A protein surface that mixes nonpolar side chains with hydroxyls, amides and charges poses a double problem: a partner must cover the oily groups while compensating the polar ones for the water they lose. Here the surface belonged to the EIIB domain of the mannitol-specific phosphotransferase component EIICB from Staphylococcus aureus, and the partner was a 65-residue minibinder. Every structure and every effect on binding described here was computed, not measured.

The target sequence was: NHVIFACDAGMGSSAMGASMLRNKFKKAGINDITVTNTAINQLPKDAQLVITQKKLTDRAIKQTPNAIHISVDNFLNSPRYEELLNNLKKDDQA

The binder began as: SMPTIEELEAIQDELAAIMIKLSKEYKKNGGDDEFSEEAEVYEAMYLAIQARIDELEAEEAAANQ

The two are predicted to dock like this:
């Protein structure tokens, strides 16, 4: 599984959000998930899971309509991250 | 002696808590960006520490071959 944080600049706060989520996965014992960040216009067409700030989500969806999109107000911490963690545990058990 | 990955992660936890608090205060005061300029300093420190952790993890993986 590959989680991608997408932002306008492609680095900045999306890089920190990616690092923070990676650390949350590590503390939960989830080590087989790759977390990266990139600019929206560079999202790979086959992206599976994309996290964006709320105001950017429509643009990310246009770029990768087949991906699962998670919209957050703040890359640093979101209740969506706990939802994502729970969903990944379900997939590992399947 | 160099800090361990565990020590570096503890510092990152403190930085993240500061960043979350600053982000909430910034939005409360009418900010519509994700981070204030003050928070950007803590962001840079967090990412620098992450680069060091990545380096240490790569060293451990190499040593375990």
């Amino acid at each position: 599984n590959h989680v991608i944080f997408a932002c306008d600049a492609g680095m900045g706060s999306s890089a920190m959000g990616a690092s923070m989520l990676r650390n949350k996965f590590k503390k939960a014992g989830i080590n087989d998930i790759t977390v990266t960040n990139t600019a929206i216009n560079q999202l790979p067409k086959d992206a599976q899971l994309v996290i964006t700030q709320k105001k950017l989500t429509d643009r990310a969806i246009k770029q990768t309509p087949n991906a699962i999109h998670i919209s957050v107000d703040n890359f640093l911490n979101s209740p969506r991250y706990e939802e994502l963690l729970n969903n990944l545990k379900k997939d590992d058990q399947a | 002696s160099m800090p361990t990955i565990e020590e570096l992660e503890a510092i990152q936890d403190e930085l993240a808590a500061i960043m979350i608090k600053l982000s909430k205060e910034y939005k409360k005061n009418g900010g519509d960006d994700e981070f204030s300029e003050e928070a950007e300093v803590y962001e840079a420190m967090y990412l620098a520490i992450q680069a060091r952790i990545d380096e240490l993890e790569a060293e451990e993986a190499a040593a375990n071959q």

The first variant changed binder tyrosine 46, in helix 2, to leucine. The starting design could not be placed reliably on the target, so the tyrosine had no assignable partners. By the model, the variant was just as unlikely to bind. It too lacked a dependable placement, and the starting design remained the parent, the sequence on which further substitutions were made.

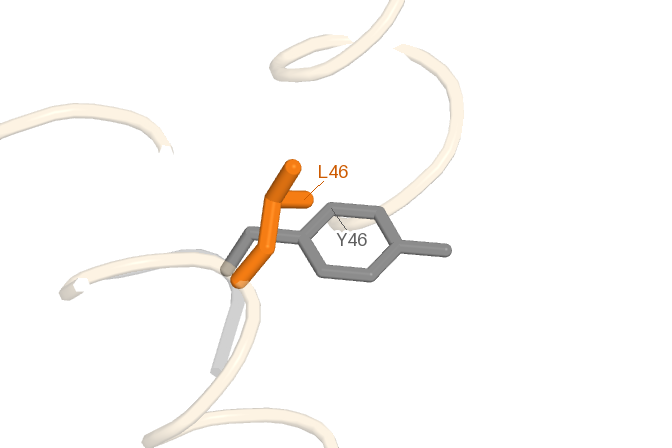
Binder tyrosine 46 to leucine, with the old binder overlaid on the new pose, the old side chain gray and the new one orange; target residues, blue in close-ups, are too distant to appear. Each close-up shows one of several predicted models, with close polar atoms joined by dashes; the discussion ignores those that don't recur across predictions.

The same unplaced residue was next changed from tyrosine 46 to tryptophan. Predicted affinity stayed about level. The larger ring did not settle the binder into a credible position, and tyrosine was retained.

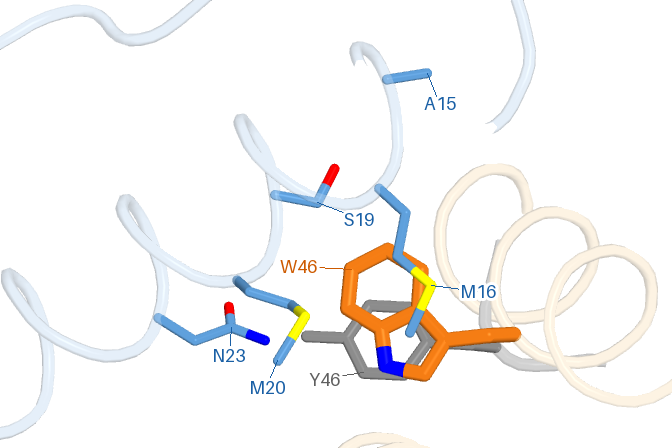
Binder tyrosine 46 to tryptophan, with target Ala15, Met16, Ser19, Met20 and Asn23.

One variant combined serine 23 to glutamine, in binder helix 1, with glutamate 43 to methionine, in helix 2. Neither original residue had contacts that could be trusted. The pair was predicted to improve binding, and this variant became the parent. A defined complex now emerged, in which binder Gln23 hydrogen-bonded to target Asn74 and binder Met43 lay against target Gly12, Ser13 and Met16. Methionine plausibly suited this patch because a flexible, uncharged chain can approach a helix closely at a glycine without the cost of burying a carboxylate. The gain, however, could not be assigned to either substitution alone.

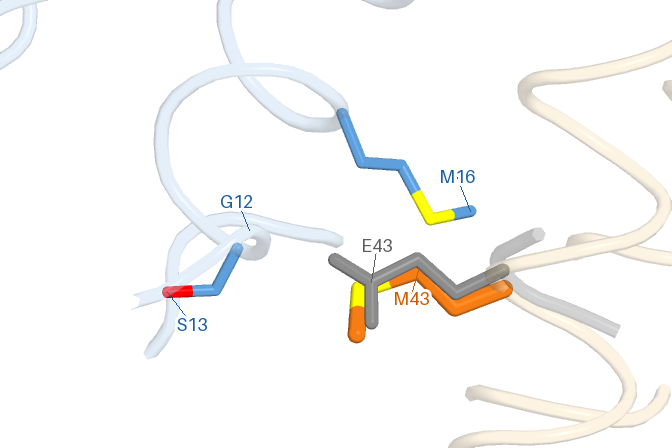
Binder glutamate 43 to methionine, with target Gly12, Ser13 and Met16.

Changing binder methionine 43 to valine shortened the side chain that covered target Gly12, Ser13 and Met16. The substitution was computed to be roughly neutral and was not kept. The complex did become uncertain again, suggesting that methionine's reach helped to define the orientation, even without a clear advantage in predicted affinity.

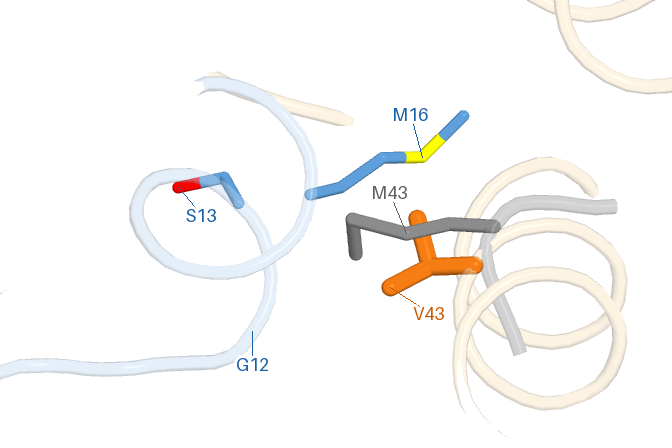
Binder methionine 43 to valine, with target Gly12, Ser13 and Met16.

Tyrosine 46 to tryptophan was then tried in the new parent, where the binder's tyrosine rested on target Met16 and Met20 and hydrogen-bonded to Asn23. Predicted affinity hardly moved, and the parent stood. Tryptophan touched both methionines and target Ser19 but made no bond to Asn23. Elsewhere, binder Ile20 met target Leu76, while binder Asp13 lost its salt bridge to target Lys27. Either ring seemed able to cover the methionines, with the other gains and losses perhaps cancelling.

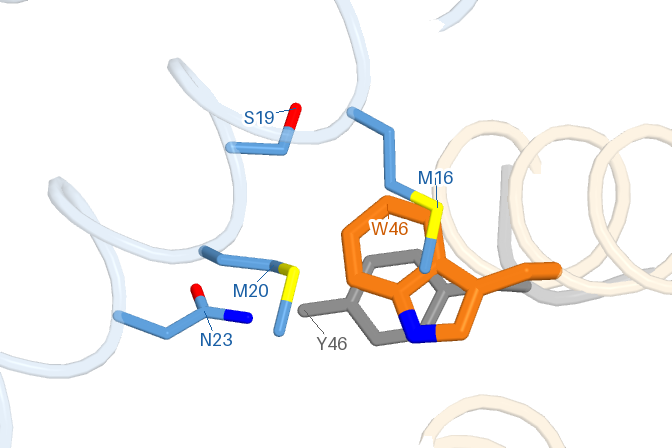
Binder tyrosine 46 to tryptophan, with target Met16, Ser19, Met20 and Asn23.

Glutamine 23 to glutamate put a charge in place of the binder amide that bonded to target Asn74. The model found this variant about as likely to bind as the parent, which was retained. Glu23 only grazed target Asn74 and Leu76. Binder Glu34 lost hydrogen bonds to target Ser13 and Gln53, and binder Met43 left target Met16. In possible compensation, binder Ile20 reached target Leu76 and binder Asp33 paired with target Lys55. The bond to Asn74 thus appeared dispensable.

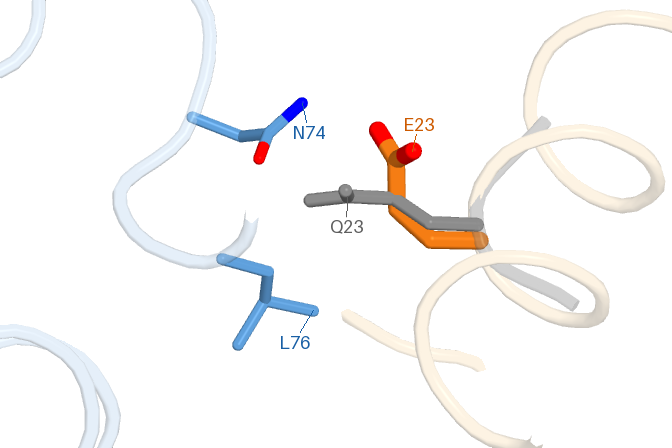
Binder glutamine 23 to glutamate, with target Asn74 and Leu76.

Two substitutions in binder helix 1 came together, glutamine 12 to asparagine and methionine 19 to phenylalanine. The glutamine had hydrogen-bonded to target Asn23, and the methionine had nestled against target Met16 and Leu76. Predicted affinity fell, and the pair was discarded. No reliable complex remained to inspect. The shorter amide may have failed to reach its partner, or the rigid ring may have fitted poorly where methionine could bend.

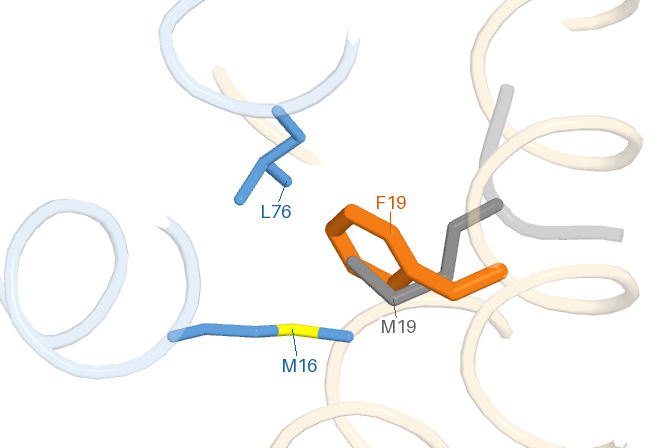
Binder methionine 19 to phenylalanine, with target Met16 and Leu76.

Methionine 2 to asparagine, near the binder's amino terminus, was paired with glutamate 14 to arginine in helix 1. Neither original residue touched the target consistently. Predicted binding was essentially unchanged, so neither substitution was carried forward. The new residues also stayed off the interface, which probably explained the indifference, although some contacts shifted elsewhere, including a new salt bridge from binder Asp54 to target Arg22.

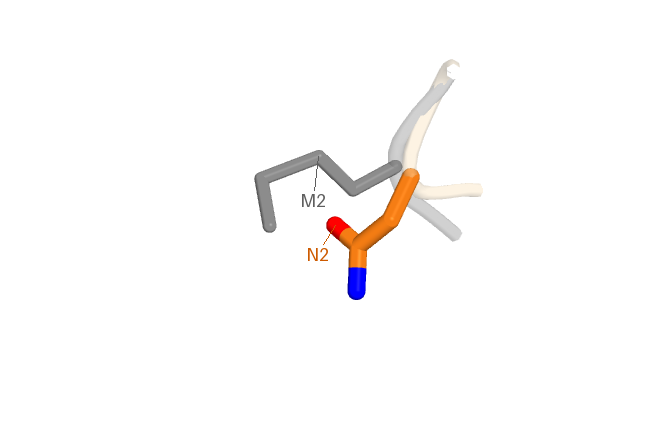
Binder methionine 2 to asparagine, with the old binder overlaid on the new pose and no target residue near enough to draw.

Serine 36 to aspartate altered a binder loop residue with no lasting target contact. This was computed to be neither favorable nor unfavorable, and serine stayed. The aspartate likewise found no partner. Binder Glu34 exchanged its hydrogen bonds to target Ser13 and Gln53 for a salt bridge to Lys55, and binder Asp54 paired with target Arg22. Such ion pairs may have added little because water competes well for exposed charges.

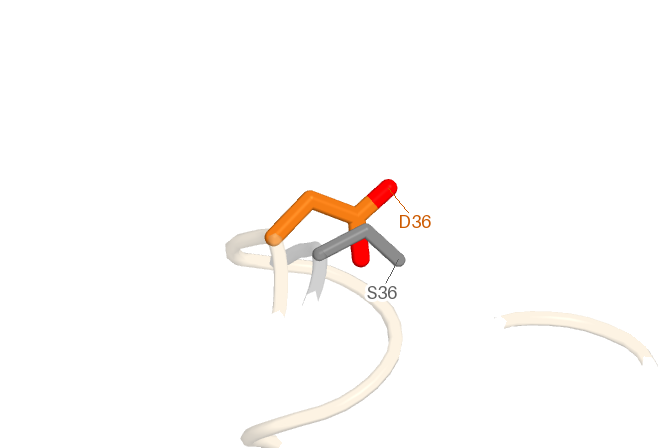
Binder serine 36 to aspartate, with no target residue close enough to show.

In binder helix 2, glutamine 50 to threonine replaced a residue that both touched and hydrogen-bonded to target Ser19. The variant was predicted to bind more tightly and became the parent. Threonine made the same kinds of contact with the same serine, so the contacts alone did not explain the gain. One possibility was that a shorter side chain gave up less freedom of motion in forming the bond.

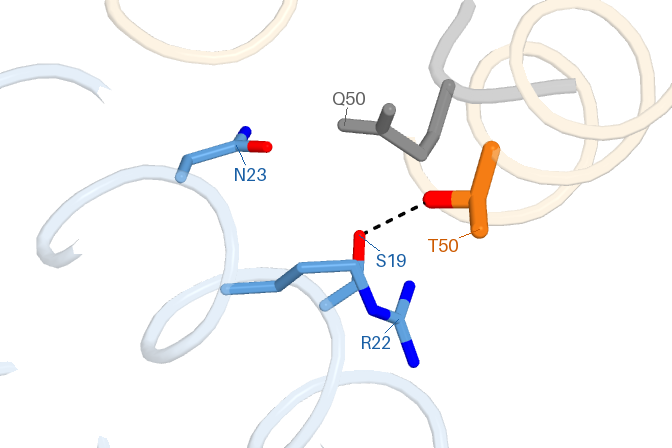
Binder glutamine 50 to threonine, with target Ser19, Arg22 and Asn23.

A helical turn away, binder leucine 47 to glutamine made polar a side chain that had lain on target Ala15 and Met16. The substitution was computed to be unfavorable and was dropped. Glutamine kept only the Met16 contact, and the binder shifted. New contacts formed elsewhere, but binder Glu9, Gln12 and Met19 parted from target Lys26, Asn23 and Leu76, respectively. An amide was probably a poor match for a nonpolar patch that offered little to replace its bonds with water.

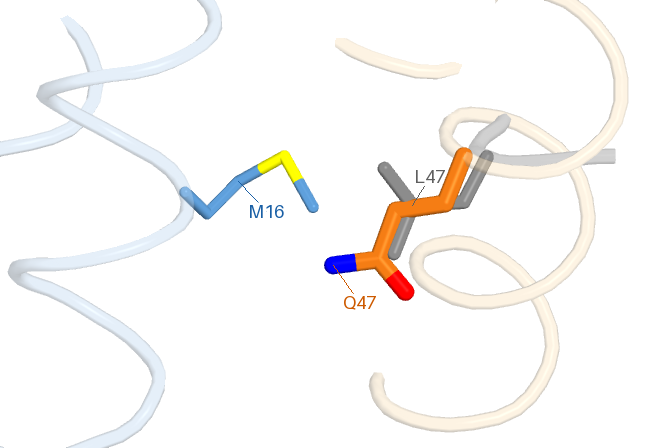
Binder leucine 47 to glutamine, with target Met16 and the old binder overlaid on the new pose.

Another variant joined glutamine 23 to glycine with phenylalanine 35 to glutamine. In the current parent, binder Gln23 leaned on target Leu76, and Phe35, in the binder's loop, lay against target Ser13. By the model, the variant was far less likely to bind, and it was set aside. Its position on the target could no longer be established. Glycine may have loosened helix 1, or the loop may have needed a nonpolar residue, but the two effects could not be separated.

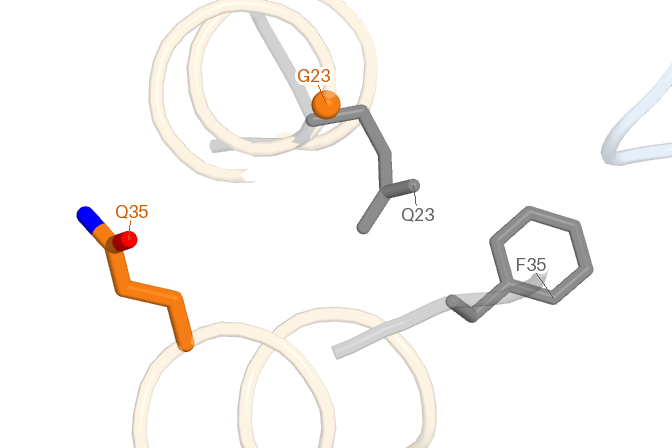
Binder phenylalanine 35 to glutamine and glutamine 23 to glycine, with the old binder overlaid on the new pose and no target residue within drawing range.

Binder phenylalanine 35 to leucine, made alone, replaced the ring beside target Ser13 with a smaller, branched hydrocarbon. Predicted affinity rose, and this variant became the parent. Leu35 settled against target Phe75, plausibly a better partner for a nonpolar group than serine had been. Binder Glu34 again traded target Ser13 and Gln53 for Lys55, and binder Tyr46 lost a contact with target Ser19. The same Glu34 trade had earlier accompanied a neutral result, so the new nonpolar contact seemed the likelier cause.

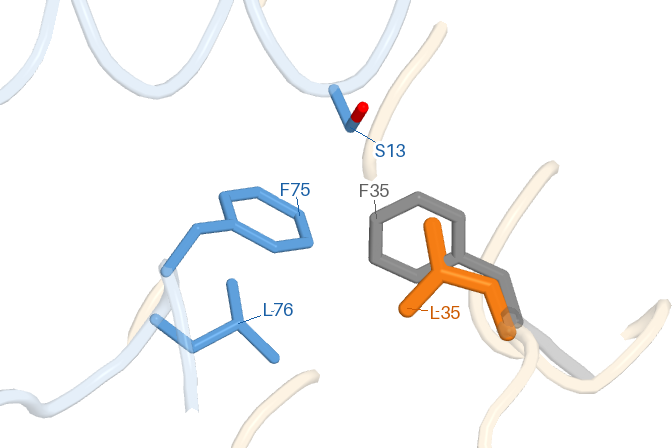
Binder phenylalanine 35 to leucine, with target Ser13, Phe75 and Leu76.

Isoleucine 5 to tryptophan and glutamate 9 to tyrosine placed two aromatic residues early in binder helix 1. The isoleucine had only brushed target Lys26, whereas the glutamate had formed a salt bridge with it. The pair was predicted to impair binding severely and was rejected. Trp5 found no steady partner, Tyr9 lay against target Lys27, and the binder moved. Despite some new contacts, binder Met19, Glu34 and Leu35 lost hold of target Leu76, Lys55 and Phe75, respectively. Loss of the charge pair, the added bulk, or both could have been responsible.

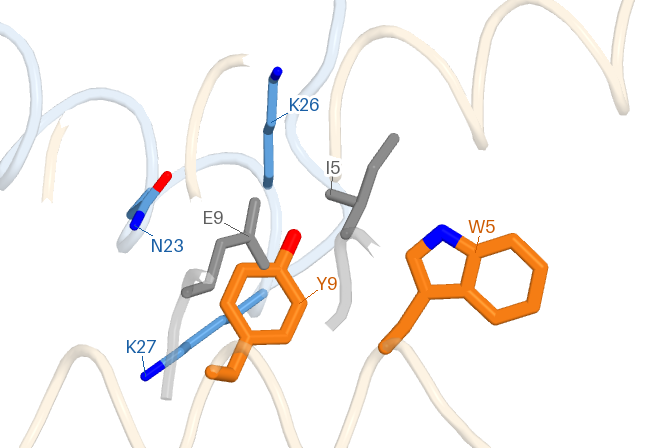
Binder glutamate 9 to tyrosine and isoleucine 5 to tryptophan, with target Asn23, Lys26 and Lys27.

The best design overall carried serine 23 to glutamine, phenylalanine 35 to leucine, glutamate 43 to methionine and glutamine 50 to threonine. By the model, it was far more likely to bind than the starting design, although its interface was predicted with only moderate confidence.

Its sequence was: SMPTIEELEAIQDELAAIMIKLQKEYKKNGGDDELSEEAEVYMAMYLAITARIDELEAEEAAANQ

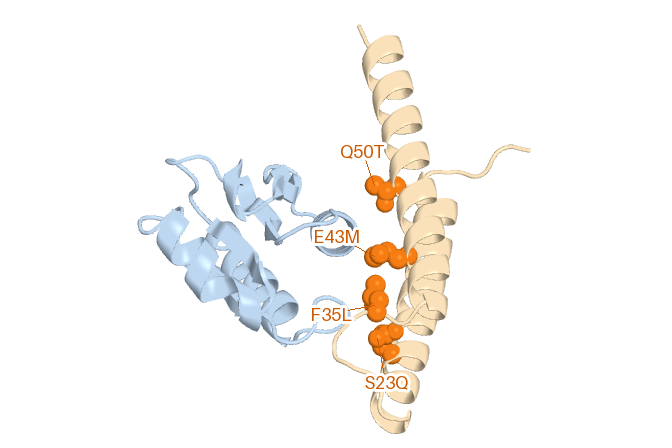
The whole final complex, with the target pale blue, the binder pale orange and the side chains that differ from the start shown as orange spheres.

The predictions favored a binder that surrounded target Met16 with largely nonpolar side chains: flexible Met19 and Met43, aliphatic Leu47, and an aromatic ring at position 46, where tyrosine and tryptophan served about equally. Binder Ile20 and Leu35 extended this cover to the target loop bearing Phe75 and Leu76, with leucine preferred to phenylalanine at position 35. Neutral polar groups met their like, binder Gln12 and Tyr46 bonding to target Asn23 and the compact Thr50 to target Ser19. Binder carboxylates met the target's lysines, Glu9 and Glu57 pairing with Lys26, Asp13 with Lys27, and Glu34 with Lys55, though none was tested alone.

The clearest single thing to avoid was a polar amide at binder position 47. The predictions also disfavored three combinations whose members were not tried separately: a shorter amide at 12 with a ring at 19, glycine at 23 with glutamine at 35, and bulky aromatics at 5 and 9 at the expense of a salt bridge.